# Editing a minibinder against a cytidine deaminase

The target was a cytidine deaminase from Crocinitomicaceae, and the starting design was a 68-residue minibinder.

Target sequence: MGSNRIEIFYDSYHLDDIVEEDLRSQILSTIAFADNAYAPYSKFKVSAIIRLENGLLVKGANVENASYPVSNCAERNVLSHTTTNYPKETIASICIYADKNLKKPVPPCGLCRQTLLEIENRQDSPIKVYLVTKSKKIVEFHQAKDLLPFSFDATFLAE

Starting design: SNKQENYRLIYILKRILRKLLRKSRKSGDEKTIKVIAKLLEILHKNPNMSDKELEEIVKEVEKLAKSQ

A model of the two together, with the target as the first chain:
């Protein structure tokens, strides 16, 4: 049947290249919100801010537990809050910031990528993903499924 | 699909516009900066643009690129 291809496009730029006011505001708020993280054990503060299509921002940060499996990452925190408190609203984007001096932005873990994909599929519209470094470099993915190619989803549960 | 091809084009247009923005800031071309900012805003807010609307933006970006 021939070969197949999946293409994943992402953009890389700096905060200074952003003139879209809604986007700039969301990124700056995400960077500032990292101070709200509870990360006494790892000292690794992560924040995430969802922008709904209606313009509302939903903020979250990681909450660590001494028993690490009990910890709640920033992304899942804000996604769960959004799903339960704004169940009929469409998510336009999520911005994720890690307060650590790294050359590359910290991407969401596999669990968070699967969570994002579930919500993207439910709403049937793309969730843009912005990953932000401490040096204010931005990596933008057009949609959450680009972070988890060839993934498992609900279509494999249907008969 | 046509939708996926439009997302690719939007990505390319945004990349070109951000490069032109950096050039225009260096030259102090305030008029061009405002046009670029408006186009980036349109692309940001309208991820599901029609093919016709997107073709109009392609023409605008090409014009800006030629003027620099």
């Amino acid at each position: 049947m021939g070969s197949n291809r999946i293409e994943i496009f992402y953009d890389s730029y700096h905060l200074d290249d952003i003139v879209e006011e809604d986007l700039r505001s969301q990124i700056l708020s995400t960077i500032a919100f990292a101070d709200n993280a509870y990360a006494p054990y790892s000292k690794f503060k992560v924040s995430a801010i969802i922008r709904l299509e209606n313009g509302l921002l939903v903020k979250g940060a990681n909450v660590e537990n001494a028993s690490y499996p009990v910890s709640n990452c920033a992304e899942r925190n804000v996604l769960s809050h959004t799903t339960t408190n704004y169940p009929k609203e469409t998510i336009a984007s999520i911005c994720i910031y890690a307060d650590k001096n790294l050359k590359k932005p910290v991407p969401p873990c596999g669990l968070c990528r699967q969570t994002l994909l579930e919500i993207e599929n439910r709403q049937d519209s793309p969730i843009k993903v912005y990953l932000v470094t401490k040096s204010k470099k931005i990596v933008e993915f057009h949609q959450a499924k680009d972070l988890l190619p060839f993934s498992f989803d609900a279509t494999f549960l249907a008969e | 699909s046509n939708k996926q091809e439009n997302y690719r084009l939007i990505y390319i247009l945004k990349r070109i516009l951000r490069k032109l923005l950096r050039k225009s800031r260096k030259s102090g071309d305030e008029k061009t900066i405002k046009v670029i900012a408006k186009l980036l805003e349109i692309l940001h807010k309208n991820p599901n643009m029609s093919d016709k609307e997107l073709e109009e933006i392609v023409k605008e970006v090409e014009k800006l690129a030629k003027s620099q």

Every structure and outcome here was predicted by a model, and none was measured at the bench.

The binder met the target with two helices. On helix 1, Y7, R8 and Y11 lay against target H142 and the stretch from F9 to D11, while R8, K14, R18 and R22 formed salt bridges with acidic target side chains. On helix 2, A37, L40 and H44 covered target V19, E20 and L23. Each mutant was built on the current lead, the best design so far, and compared with it.

## Q4N/Y7R/T32S

In helix 1, Q4 grazed target E7 and Q143, and Y7 packed on target H142. T32, in helix 2, had no steady contact.

The mutant ranked lower and was dropped. It could not be placed on the target with confidence, which left no contacts to explain the result.

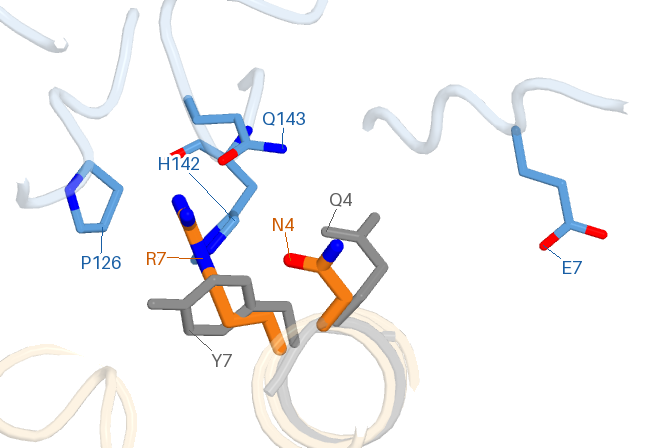
Y7R and Q4N overlaid on the earlier pose near target E7, P126, H142 and Q143, with old side chains gray, new ones orange and target residues blue. The close-ups each come from a single predicted structure, whose polar contacts are dashed; only those that persist from model to model count as bonds in the text.

## Y11V

Y11, in helix 1, packed along target F9, Y10 and D11 and hydrogen-bonded to the backbone of Y10.

Predicted affinity rose, making this the current lead. The valine only brushed target Y10 and D11, but binder R15 took over the backbone hydrogen bond. A smaller side chain may have let the helix settle closer to this strand.

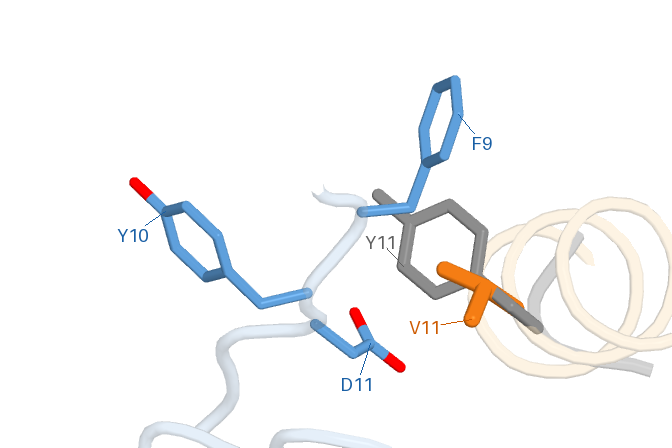
Y11V beside target F9, Y10 and D11.

## K38R/N46D

Neither K38 in helix 2 nor N46 in the following loop touched the target consistently.

The mutant ranked level with the current lead and was not kept. Both new side chains also stayed off the interface, which probably explains why even an added negative charge mattered little.

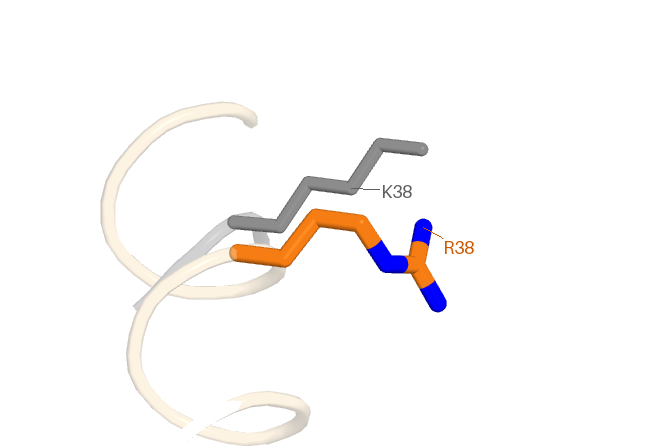
K38R, with no target residue close enough to draw.

## R25L/N48H

R25, in helix 1, hydrogen-bonded to the backbone of target D16, and the loop residue N48 lightly touched target P126.

The modelled interaction got weaker, so the current lead stood. No reliable pose emerged. Leucine's side chain cannot make a hydrogen bond, but either edit could have been responsible.

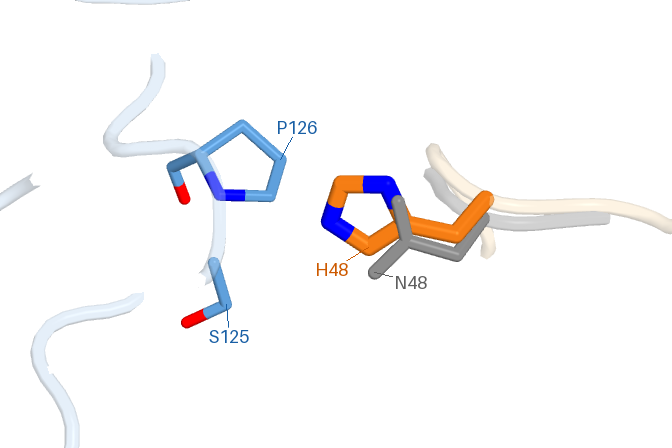
N48H overlaid on the earlier pose near target S125 and P126.

## Q4N/K14R

Q4 just reached target E7. Farther along helix 1, K14 formed a salt bridge with target E140 while sitting near the like charge of target K128.

This pair scored above the current lead and replaced it. N4 grazed target Q143, and R14 bridged both target D11 and E140, though still near K128. Binder Y7 gained a hydrogen bond to target E140, while R15 lost its bond to target Y10. Arginine's broad guanidinium group plausibly suited a site between carboxylates, although it was not tested alone.

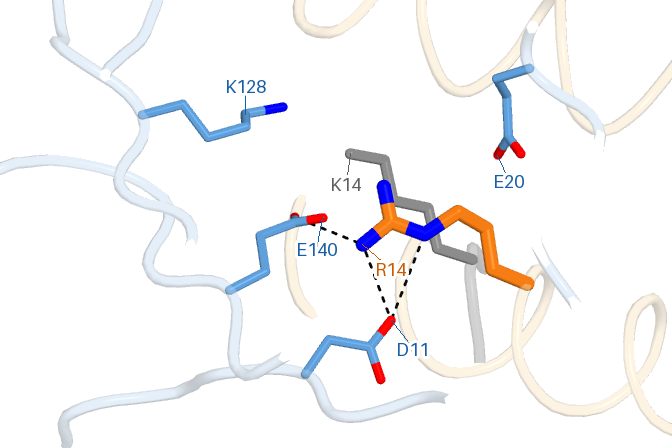
K14R among target D11, E20, K128 and E140.

## A37L

A37, in helix 2, packed against target V19.

Predicted affinity hardly moved, and alanine stayed. Leucine packed on the same valine, while binder R18 lost its salt bridge to target E20 and R25 its bond to target D16. The extra bulk seemed to be tolerated without adding anything overall.

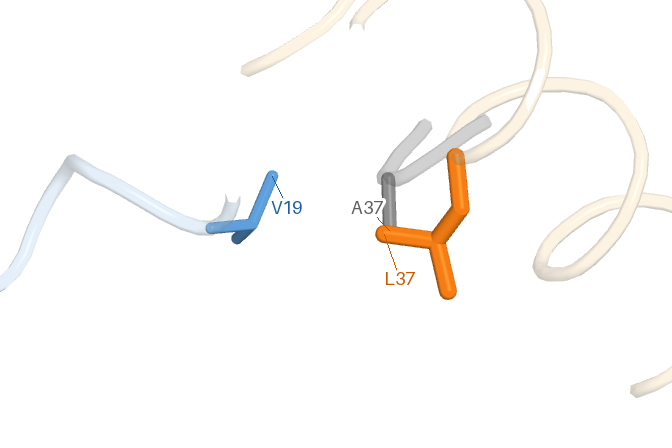
A37L next to target V19.

## Y7R/E41R/N48F

Y7 packed on target F9 and H142 and hydrogen-bonded to E140. E41, in helix 2, touched target E20 and the backbone of E21 but lay near the like charge of D22. N48 had no steady partner.

The modelled interaction got stronger, and all three edits were carried forward. R7 kept the packing, hydrogen-bonded to target H142 and formed a salt bridge with D146. R41 bonded to the backbone of target V19, and F48 packed on target P126, H142 and Q143.

Better charge matching and a newly covered patch could both have helped. Y7R had also been part of the first, lower-ranking mutant, a reminder that a combined result is no verdict on each edit.

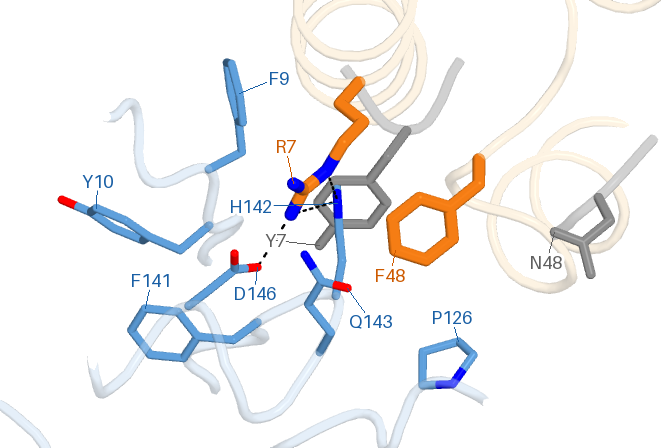
Y7R and N48F with target F9, P126, H142, Q143 and D146.

## R18M/L21R/R41Y

R18 formed a salt bridge with target D11 and packed on Y13 and D17. L21, a helical turn away, skimmed target D17 and V19, and R41 contacted target V19 and E20.

Predicted affinity fell sharply, and the mutant was discarded. Its placement was uncertain, but losing two well-placed arginines from an acidic interface was a plausible cause.

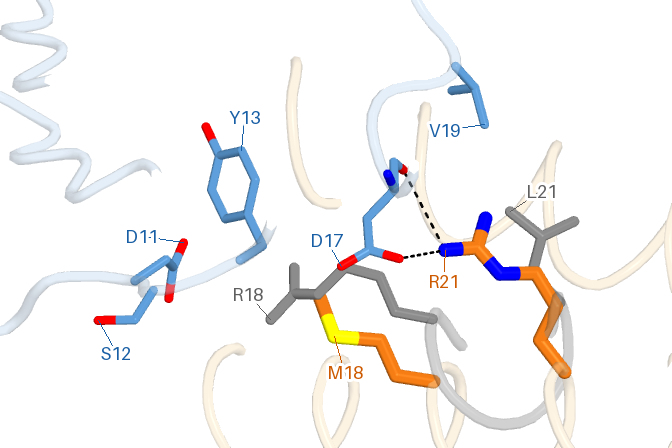
R18M and L21R near target D11, Y13, D17 and V19.

## R14P/L21Y/F48Y

R14 bridged target D11 and E140, L21 lay at the edge of target D17 and V19, and F48 covered the patch around target H142.

The mutant scored far below the current lead, which stayed. The model settled on no dependable pose. Proline was the natural suspect, since it cannot form salt bridges and tends to break a helix, but it was not isolated.

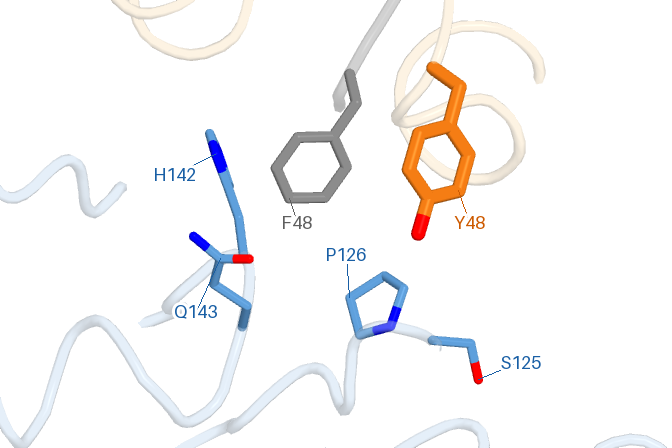
F48Y overlaid on the earlier pose near target S125, P126, H142 and Q143.

## R8P/H44Y/F48M

R8 packed on target F9 and paired with E7. H44, in helix 2, hydrogen-bonded to target E20 and Y130 and made a backbone hydrogen bond with K128. F48 rested on target P126, H142 and Q143.

The ranking dropped steeply and nothing was kept. Without a trustworthy pose, a proline in helix 1, a larger ring at position 44 and the loss of phenylalanine all remained possible causes.

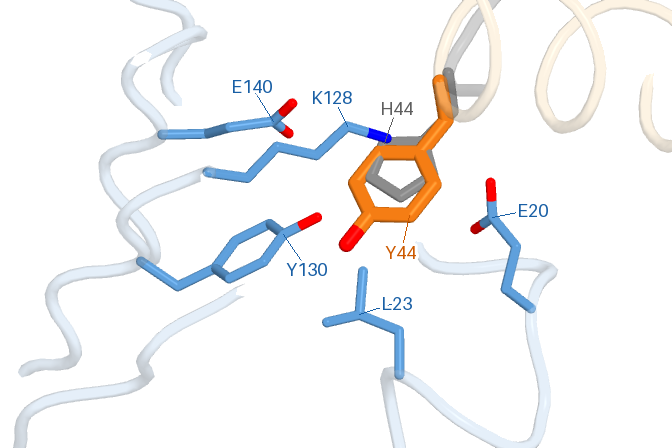
H44Y overlaid on the earlier pose among target E20, L23, K128, Y130 and E140.

## I36A

I36, in helix 2, made no lasting contact with the target.

The mutant ranked about the same, so isoleucine remained. Alanine made no contact either, suggesting that the interface depended little on this side chain.

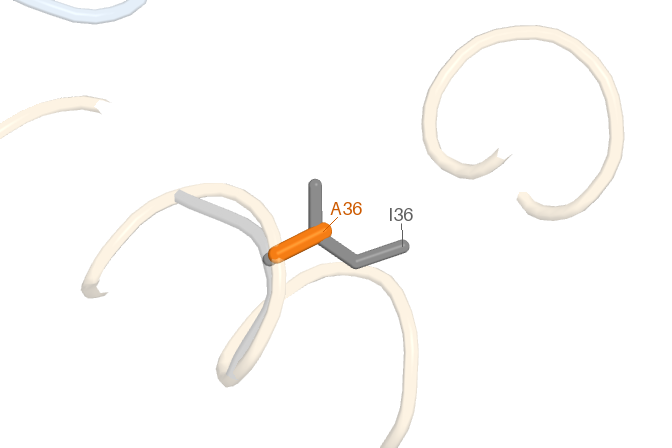
I36A, with no target residue within drawing range.

## R22Q

R22, in helix 1, formed a salt bridge with target D17.

Predicted affinity fell, and arginine was retained. Glutamine still reached target D17, but with a neutral hydrogen bond. Because this edit came alone, it gave fairly direct evidence that the positive charge mattered here.

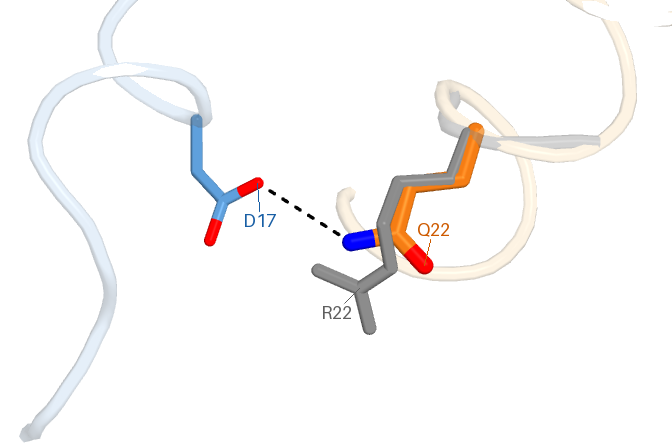
R22Q facing target D17.

## N4I/R18W/H44E

N4 packed on target F9, R18 engaged target D11, Y13 and D17, and H44 bonded to target E20, Y130 and K128.

The modelled interaction became much weaker, leaving the current lead in place. The docking was too uncertain to read. The edits removed a positive charge near target D11 and put a negative one near target E20, and both changes may have hurt.

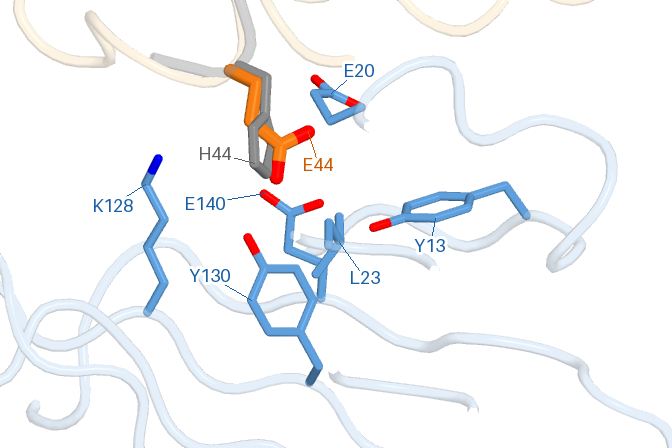
H44E overlaid on the earlier pose near target Y13, E20, K128, Y130 and E140.

## R18Y/F48N

R18 held its salt bridge to target D11, and F48 packed on target P126, H142 and Q143.

This mutant ranked far lower and was set aside. The binder shifted: Y18 lay on target I18 and E20, hydrogen-bonding to E20 and the backbone of V19, while N48 barely reached target E53. Binder R7 left target F9 and H142 for E53 and P126. The original residues had probably helped fix the pose, and the new contacts did not make up for them.

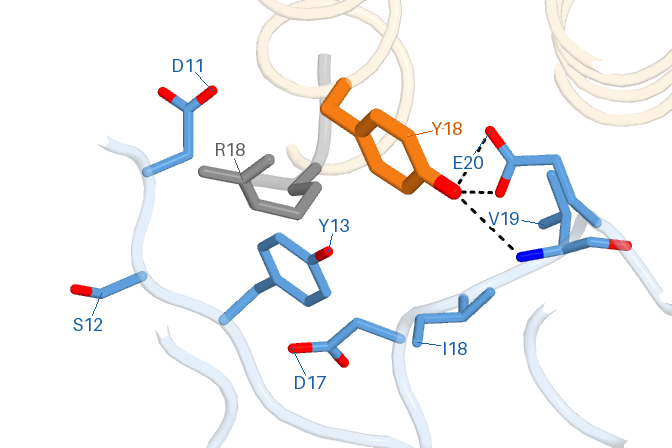
R18Y with target D11, Y13, D17, I18, V19 and E20.

## R18Q/A37G/F48Y

R18 sat against target D11, Y13 and D17, A37 against target V19, and F48 against the patch around target H142.

A large fall in predicted affinity ruled this mutant out, and its pose was unresolved. Every replacement of R18 had now fared badly, though always alongside other edits. Here glycine might also have loosened helix 2.

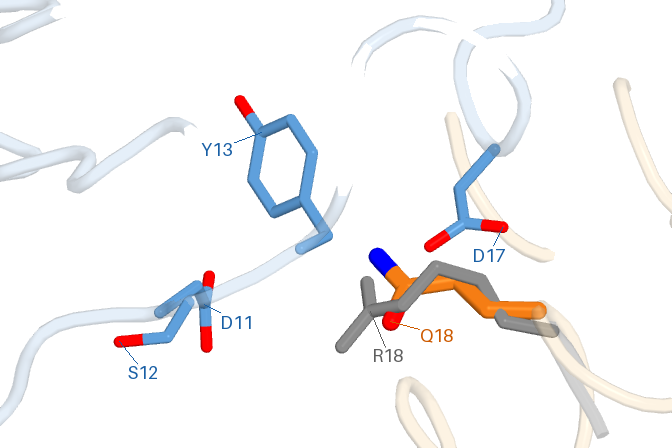
R18Q near target D11, S12, Y13 and D17.

## L21R/K23R/K34A

L21 made only glancing contact with target D17 and V19. K23 in helix 1 and K34 in helix 2 had no regular target partner.

The mutant ranked higher and became the current lead. R21 packed on target V19, R23 and A34 stayed off the interface, and binder R25 lost its bond to target D16. Arginine's long chain may have covered the valine while its charge suited the acidic surroundings. This also made L21R a less likely culprit in R18M/L21R/R41Y.

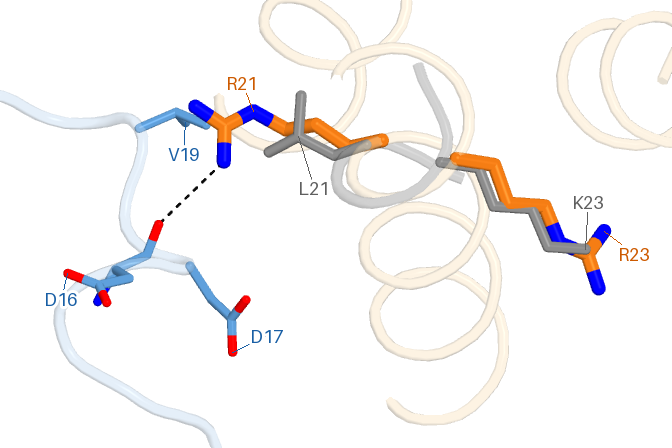
L21R and K23R, shown with target D16, D17 and V19.

## E5D/A37K/N46D

E5 in helix 1 and N46 in the loop had no steady contacts, whereas A37 packed on target V19.

The mutant scored well below the current lead and was not adopted. K37 still packed on target V19 and neither aspartate engaged the target, so the contacts did not explain the large drop. Since A37L and K38R/N46D had been neutral, a charge against the valine was one possibility, as was aspartate weakening helix 1.

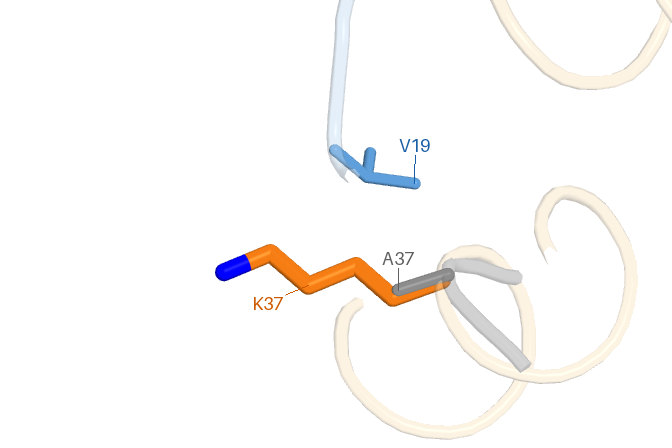
A37K beside target V19.

## The final design

The best design came from the L21R/K23R/K34A mutant and carried Q4N/Y7R/Y11V/K14R/L21R/K23R/K34A/E41R/N48F relative to the start. It ranked far above the starting design, with a confidently predicted interface.

Final design: SNKNENRRLIVILRRILRKLRRRSRKSGDEKTIAVIAKLLRILHKNPFMSDKELEEIVKEVEKLAKSQ

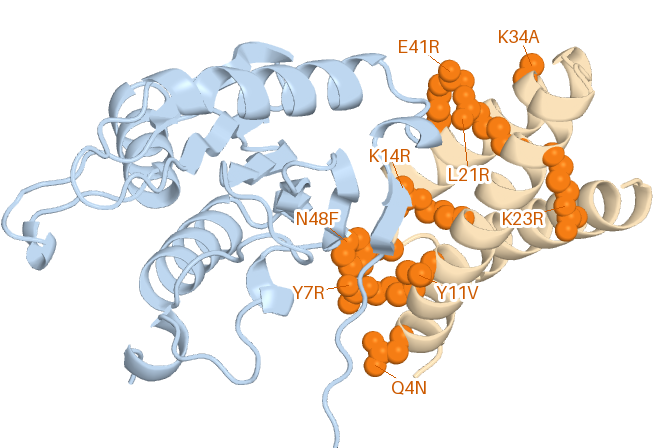
The final complex, with the target pale blue, the binder pale orange and side chains that differ from the start as orange spheres.

## What this target wants from a binder

The predictions favored a row of arginines along helix 1 facing the target's carboxylates: R7 at D146, R14 at D11 and E140, R15 and R18 at D11, and R22 at D17. Only R22 was tested alone, and it outranked glutamine. Within this row, binder position 11 did better with a compact valine than with tyrosine.

The better-ranked designs also covered the target's less polar patches. Target V19 took binder A37, L40 and the long chain of R21, target F9 took N4, R7 and R8, and target P126, H142 and Q143 took the ring of F48. Binder R41 and H44 supplied hydrogen bonds around target V19, E20 and Y130.

The predictions disfavored mutants that put proline in helix 1, placed lysine at position 37, or replaced R18, H44 or F48, although all of these changes came bundled with others. Edits confined to positions off the interface, such as 36, 38 and 46, made little predicted difference.